# Shaping a nanobody against a streptococcal MafI immunity protein

The nanobody covers a mostly helical face of its target, a MafI family immunity protein from Streptococcus. On this surface, acidic side chains lie among leucines and tyrosines.

Target sequence: MILQCEALISEVVLEYKVSIPPADYNTINNYLAHGEWGLAFELLCTVLEQDEIRITSVNYEKLVKLGTYFEYDSILWDGIQIVYSK

Starting nanobody: QVQLQESGGGLVQAGGSLRLSCAASGQTNRILQIGWFRQAPGKEREFVALISLFSGSTYYADSVQGRFTISRDNAETTVYLQMNSLKPEDTAVYYCAADRRLRGLPTGDPDYWGQGTQVTVSS

Predicted starting complex, target first:
Amino acid sequence: MILQCEALISEVVLEYKVSIPPADYNTINNYLAHGEWGLAFELLCTVLEQDEIRITSVNYEKLVKLGTYFEYDSILWDGIQIVYSK
Amino acid sequence: QVQLQESGGGLVQAGGSLRLSCAASGQTNRILQIGWFRQAPGKEREFVALISLFSGSTYYADSVQGRFTISRDNAETTVYLQMNSLKPEDTAVYYCAADRRLRGLPTGDPDYWGQGTQVTVSS
Repeated sequence: MILQCEALISEVVLEYKVSIPPADYNTINNYLAHGEWGLAFELLCTVLEQDEIRITSVNYEKLVKLGTYFEYDSILWDGIQIVYSK
Repeated sequence: QVQLQESGGGLVQAGGSLRLSCAASGQTNRILQIGWFRQAPGKEREFVALISLFSGSTYYADSVQGRFTISRDNAETTVYLQMNSLKPEDTAVYYCAADRRLRGLPTGDPDYWGQGTQVTVSS
């Protein structure tokens, strides 16, 4: 099964657009437009962690699928904060 | 706290090649991206290439794609820009840049800059 990297990255980026600084949002989209999905993913994870943007478990699972596909070290996303419904 | 030193610039004929080096020193353990920018006389500084020290992924400006290659040594303290098929339009001062956040390149706002090295391509 082919992972749809651009679509998964775009879904997360769009959902958290309000929380993502505009400069980072623009850079992620520029990477996507140039087919640099790994760099886009790397930056997305960094922003979510460093700016402490809490994400849903559903969106976190999208990041796990992406990171596994790229074969990146899980340290890139394992510090991202997850919000759980109560 | 980080110093960047470029080398390898010079004069070369069109169609030729040069290899630039960027040696990073100081508190380099937190540098996550290194890249190159250039500024021609009378023009704005522009992005050339970057490499992620986390993933090894590279990214190039459209104007140099396929001609330039960014790489790093085994110690990961020196980054290289191999410039092939050089054109007179590549004439510029080339700056090494480094960023601790993965967020300053290619936007043009990295944390650290080198002093620059001149590349001149004659026709």

Numbering is sequential along each chain and follows no antibody scheme. All structures are computed, so every effect on binding is a prediction rather than a measurement.

At the start, the binder's CDR2 loop lies across target Tyr31, Leu39, Glu42 and Tyr72, while CDR3 reaches target Asp24, Thr46 and Asp51. Each candidate is made from, and compared with, the incumbent, the best design so far.

## 1. Arg101→Gly

If the binder takes on Arg101→Gly in CDR3, its predicted engagement with the target is enhanced. The arginine only grazes target Gln50, and glycine makes no steady contact, but binder Thr107 gains a hydrogen bond to target Thr27. Glycine may let the loop settle more comfortably. This candidate becomes the incumbent.

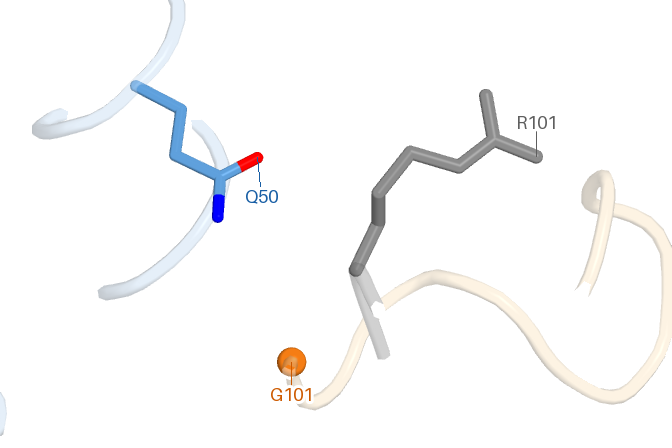
Arg101→Gly beside target Gln50, with the old side chain in gray, the new in orange and target residues in blue. Here and below, any dashes link polar atoms that lie close in one sampled model; the discussion ignores those that don't recur across predictions.

## 2. Phe54→Tyr and Ser55→Arg

Binding with Phe54→Tyr and Ser55→Arg in CDR2 is predicted to worsen sharply. Phenylalanine nestles among target Glu42, Tyr72, Asp73 and Leu76, whereas tyrosine keeps only Tyr72. Arginine trades serine's hydrogen bond with target Glu42 for one to the backbone of target Phe70. Either change could be responsible.

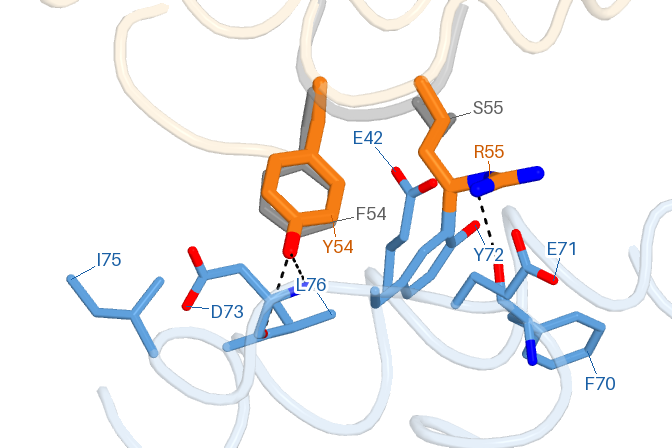
Phe54→Tyr and Ser55→Arg with target Glu42, Phe70, Tyr72 and Leu76.

## 3. Phe54→Leu

For Phe54→Leu, the computed verdict is a large loss. Leucine retains only target Leu76, and a contact gained between binder Leu102 and target Glu42 does not compensate. The site seems to need a broad ring as well as hydrophobicity.

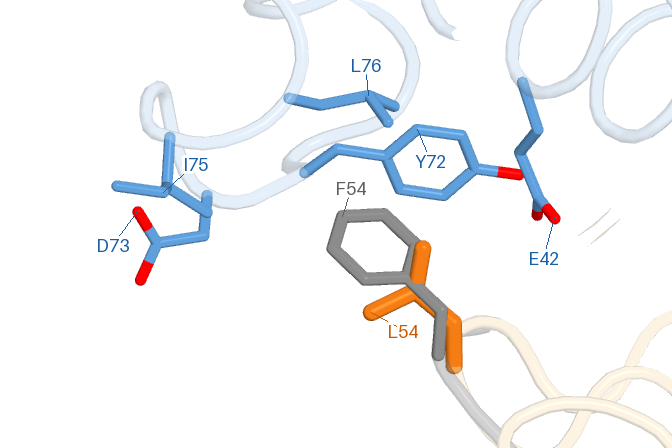
Phe54→Leu with target Glu42, Tyr72, Asp73 and Leu76.

## 4. Phe54→Tyr and Tyr59→Arg

If CDR2 takes on Phe54→Tyr and Tyr59→Arg, engagement is expected to be severely impaired. In the incumbent, Tyr59 rests against target Tyr31, His34 and Leu39. The candidate cannot be placed reliably on the target, so there are no new contacts to explain the result.

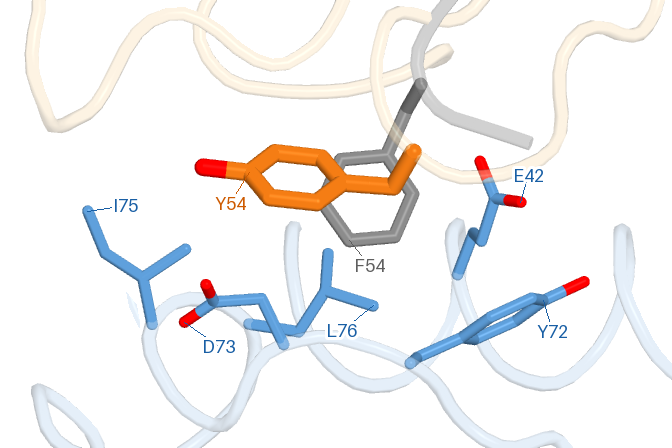
Phe54→Tyr with target Glu42, Tyr72 and Leu76.

## 5. Phe54→Met and Ser57→Gln

Modeled binding with Phe54→Met and Ser57→Gln worsens greatly. Glutamine touches target Leu39 as serine does, while methionine keeps only target Leu76 of the ring's partners. Binder Leu102 again picks up target Glu42. The missing ring is the likelier cause, though this pair cannot establish that.

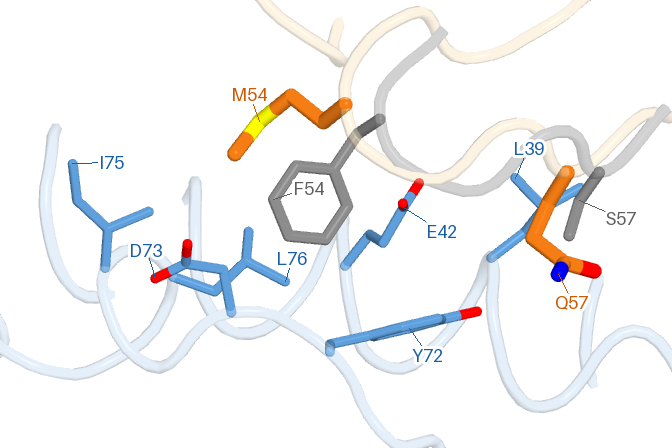
Phe54→Met and Ser57→Gln with target Leu39, Tyr72 and Leu76.

## 6. Arg103→Lys

Arg103→Lys in CDR3 comes out as a large predicted loss. Lysine preserves the salt bridges to target Asp24 and Asp51, but gives up the hydrogen bond to Gln50 and the packing against Leu43, Thr46 and Val47. Charge alone appears insufficient: arginine's flat guanidinium group offers more surface and more hydrogen-bond donors.

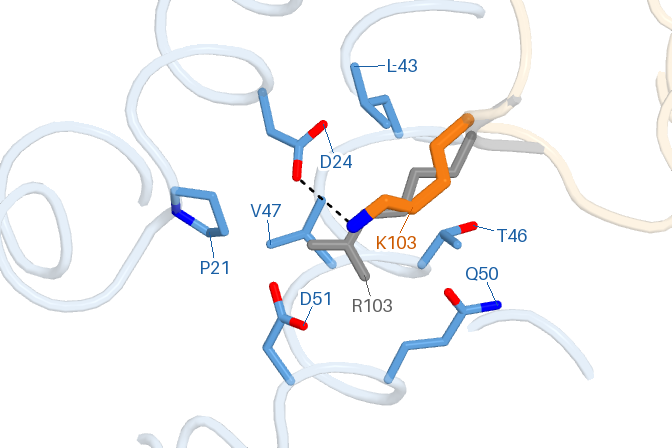
Arg103→Lys with target Asp24, Val47, Gln50 and Asp51.

## 7. Leu102→Ile

If CDR3 takes on Leu102→Ile, predicted engagement is badly impaired. Leucine leans on target Thr46, and isoleucine adds Glu42 and Leu43, yet binder Thr107 loses its hydrogen bond to target Thr27. Branching next to the backbone may strain the loop, although the contacts alone do not explain so large a drop.

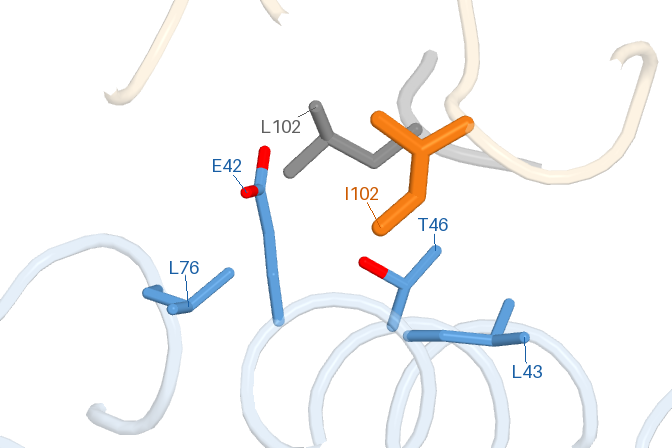
Leu102→Ile with target Glu42, Leu43 and Thr46.

## 8. Tyr59→Phe and Leu102→Phe

Binding with Tyr59→Phe and Leu102→Phe is predicted to improve. Binder Phe59 keeps target Tyr31, His34 and Leu39 without the hydroxyl. Position 102 exchanges target Thr46 for Glu42 and Leu76, while binder Thr107 loses its bond to target Thr27.

Binder Phe54 also touches target Glu42 and Leu76, so the rings at 54 and 102 may cover that patch together. Neither mutation can be credited alone, and both join Gly101 in the new incumbent.

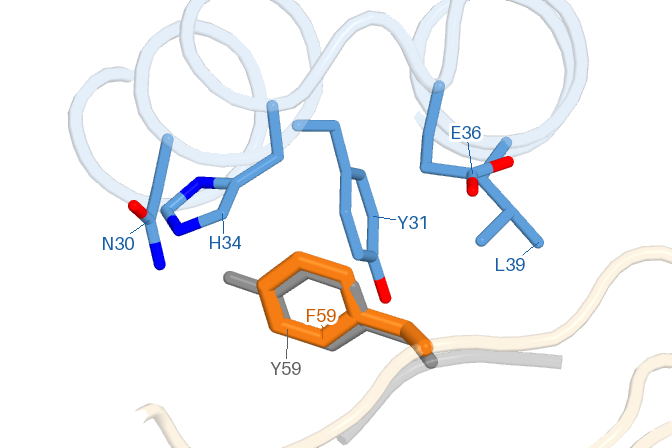
Tyr59→Phe with target Tyr31, His34 and Leu39.

## 9. Ser57→Asp and Phe59→Met

For Ser57→Asp with Phe59→Met, the modeled verdict is a heavy loss. Aspartate keeps target Leu39 and gains a hydrogen bond to Tyr72, but brings negative charge close to Glu42. Methionine holds target Tyr31 and His34 while losing Leu39. Repulsion and thinner packing may both contribute.

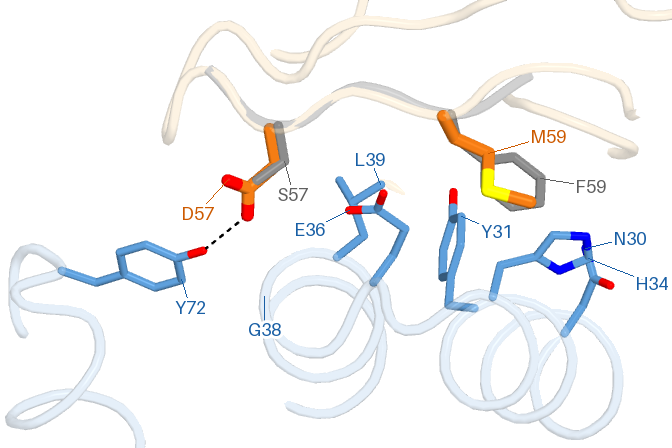
Ser57→Asp and Phe59→Met with target Tyr31, His34, Leu39 and Tyr72.

## 10. Phe59→Leu

If the binder takes on Phe59→Leu, engagement is expected to be much weaker. The ring's contacts with target Tyr31, His34 and Leu39 shrink to a brush with Tyr31, and binder Pro106 comes away from target Thr27. Leucine seems too small to span this patch.

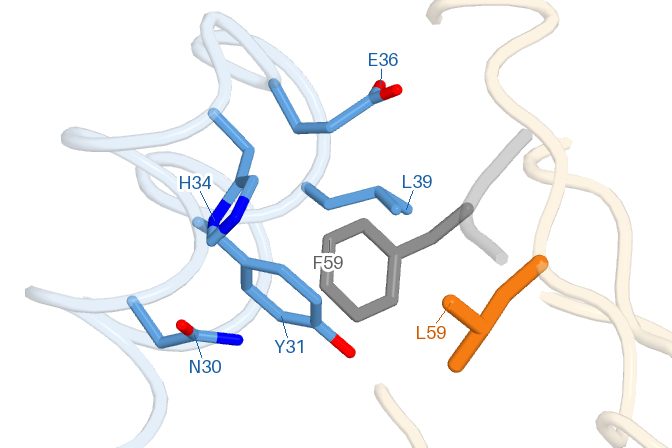
Phe59→Leu with target Tyr31, His34 and Leu39.

## 11. Ser57→Tyr

Computed binding with Ser57→Tyr worsens. Tyrosine keeps serine's contact with target Leu39 and adds Gly38 and Tyr72. These contacts do not explain the decline, a reminder that touching more surface need not help.

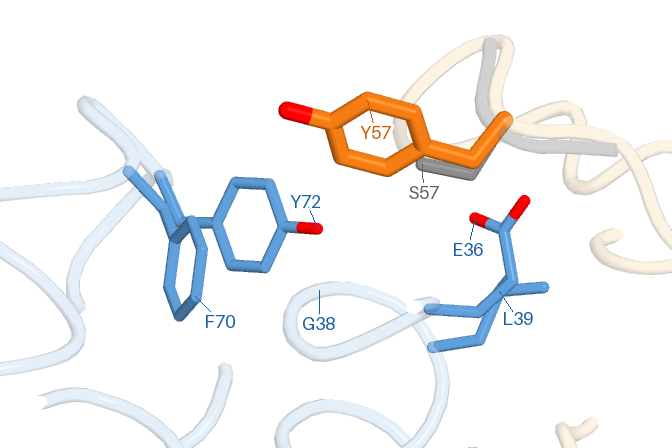
Ser57→Tyr with target Gly38, Leu39 and Tyr72.

## 12. Phe59→Val and Phe102→His

Phe59→Val with Phe102→His registers a large predicted loss. No dependable binding arrangement emerges, so the cause is uncertain. Valine is much smaller than phenylalanine and histidine more polar, which could weaken packing in both loops.

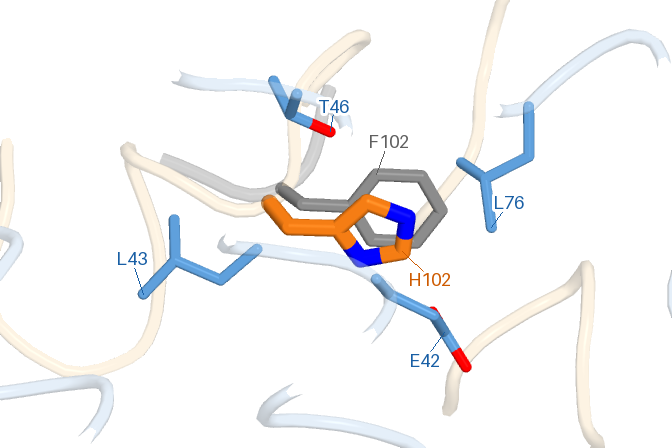
Phe102→His with target Glu42, Leu43, Thr46 and Leu76.

## 13. Phe102→Tyr

If the binder takes on Phe102→Tyr, modeled engagement is impaired. The ring stays on target Glu42 but leaves Leu76 for Leu43 and Thr46. The added hydroxyl may be hard to accommodate where phenylalanine sits.

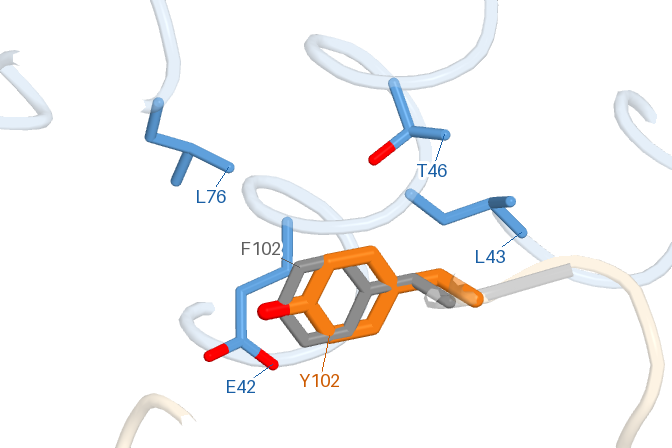
Phe102→Tyr with target Glu42, Leu43, Thr46 and Leu76.

## 14. Thr58→Gln and Phe59→His

Binding with Thr58→Gln and Phe59→His in CDR2 is predicted to worsen. Either residue at 58 only skims target Glu36 and Leu39, and histidine keeps phenylalanine's partners. The contacts offer no explanation, though a more polar ring may suit target Tyr31 and Leu39 less well.

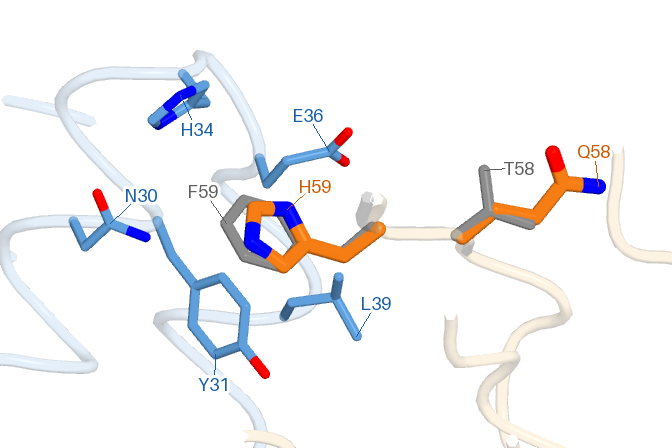
Thr58→Gln and Phe59→His with target Tyr31, His34, Glu36 and Leu39.

## 15. Ser55→Thr

For Ser55→Thr, the computed verdict is a large loss. Threonine keeps the hydrogen bond to target Glu42 and the contact with Tyr72, and now also presses against Glu42. No contact is visibly lost, but the extra methyl group may crowd a tight site.

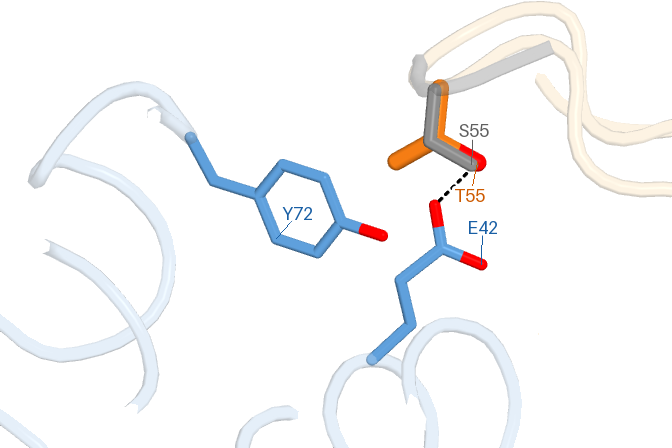
Ser55→Thr with target Glu42 and Tyr72.

## 16. Thr58→Gly and Arg103→Ser

If the binder takes on Thr58→Gly and Arg103→Ser, predicted engagement falls steeply. Position 58 stays peripheral. Serine merely grazes target Asp24, giving up arginine's salt bridges, hydrogen bond and packing, and binder Pro106 loses target Thr27. The arginine is the likelier cause, though glycine could also loosen CDR2.

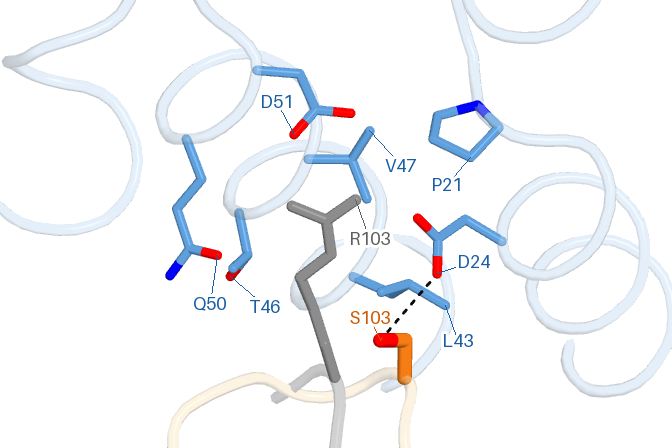
Arg103→Ser with target Asp24, Gln50 and Asp51.

## 17. Ser55→Thr and Phe102→Thr

Modeled binding with Ser55→Thr and Phe102→Thr worsens greatly. Position 55 keeps its partners, while Thr102 loses target Leu76, touches Leu43 and hydrogen-bonds to Thr46. Because Ser55→Thr is very costly alone, the effect of Thr102 is unclear.

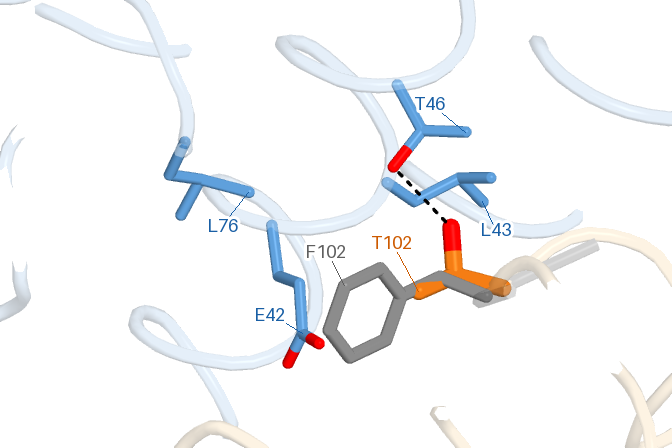
Phe102→Thr with target Glu42, Leu43, Thr46 and Leu76.

## 18. Phe54→Met

Phe54→Met on its own is a predicted loss. Methionine reaches target Tyr72 and Leu76 but misses Glu42 and Asp73. A flexible chain apparently replaces only part of the ring's surface.

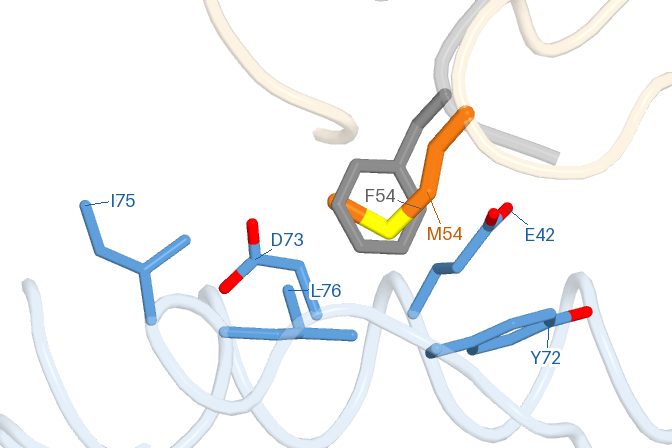
Phe54→Met with target Glu42, Tyr72, Asp73 and Leu76.

## 19. Phe59→Tyr and Arg103→Ile

If the binder takes on Phe59→Tyr and Arg103→Ile, engagement is expected to be severely impaired. The nanobody shifts, leaving Ile103 on target Thr27 without salt bridges, and Tyr59 on target His34 and Glu36. Binder Arg30 and Leu32 gain contacts, while binder Leu50, Asp62 and Phe102 lose target Leu39, His34 and Glu42, respectively. Since earlier incumbents accommodate Tyr59, removing the arginine probably drives the shift.

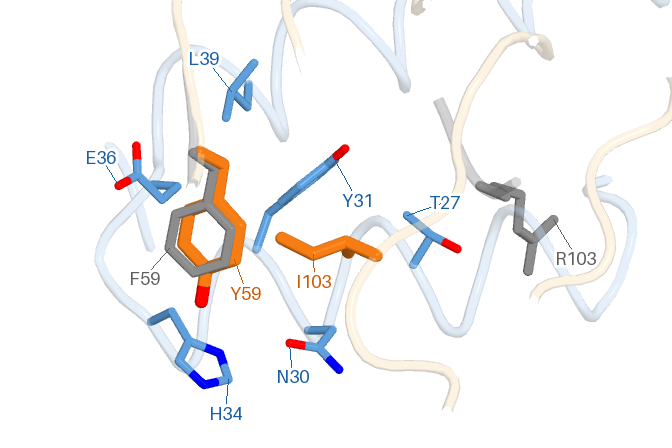
Phe59→Tyr and Arg103→Ile with target Thr27, His34 and Glu36, the old binder superimposed on the new pose.

## What this target wants

The best design is candidate 8, which carries Arg101→Gly, Tyr59→Phe and Leu102→Phe. It is predicted to bind far better than the start, through a confidently modeled interface.

Final sequence: QVQLQESGGGLVQAGGSLRLSCAASGQTNRILQIGWFRQAPGKEREFVALISLFSGSTFYADSVQGRFTISRDNAETTVYLQMNSLKPEDTAVYYCAADRGFRGLPTGDPDYWGQGTQVTVSS

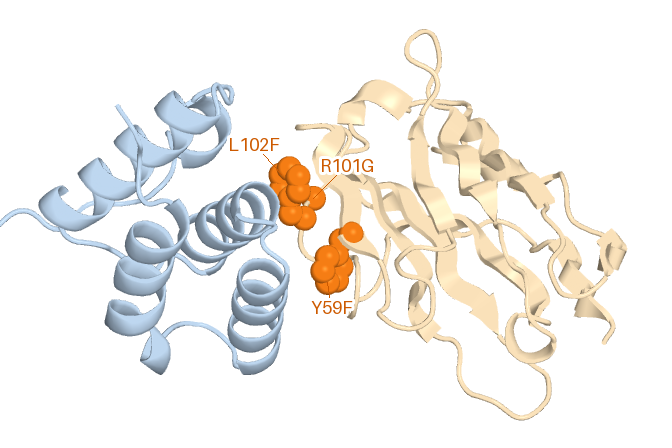
The final complex, with the target pale blue, the binder pale orange and side chains that differ from the start as orange spheres.

The predictions favor phenylalanine at binder positions 54 and 102, around target Glu42 and Leu76, and at 59, across target Tyr31, His34 and Leu39. They favor arginine at 103 to bridge target Asp24 and Asp51 while bonding to Gln50, and glycine over arginine at 101. Serine is preferred at 55, where it joins binder Ser52 in hydrogen bonding to target Glu42, and at 57 beside target Leu39.

They argue against replacing the rings with aliphatic or more polar side chains, enlarging Ser55 or Ser57, and probably placing negative charge near target Glu42. Even conservative swaps, such as lysine at 103 or threonine at 55, carry a large predicted cost on this surface.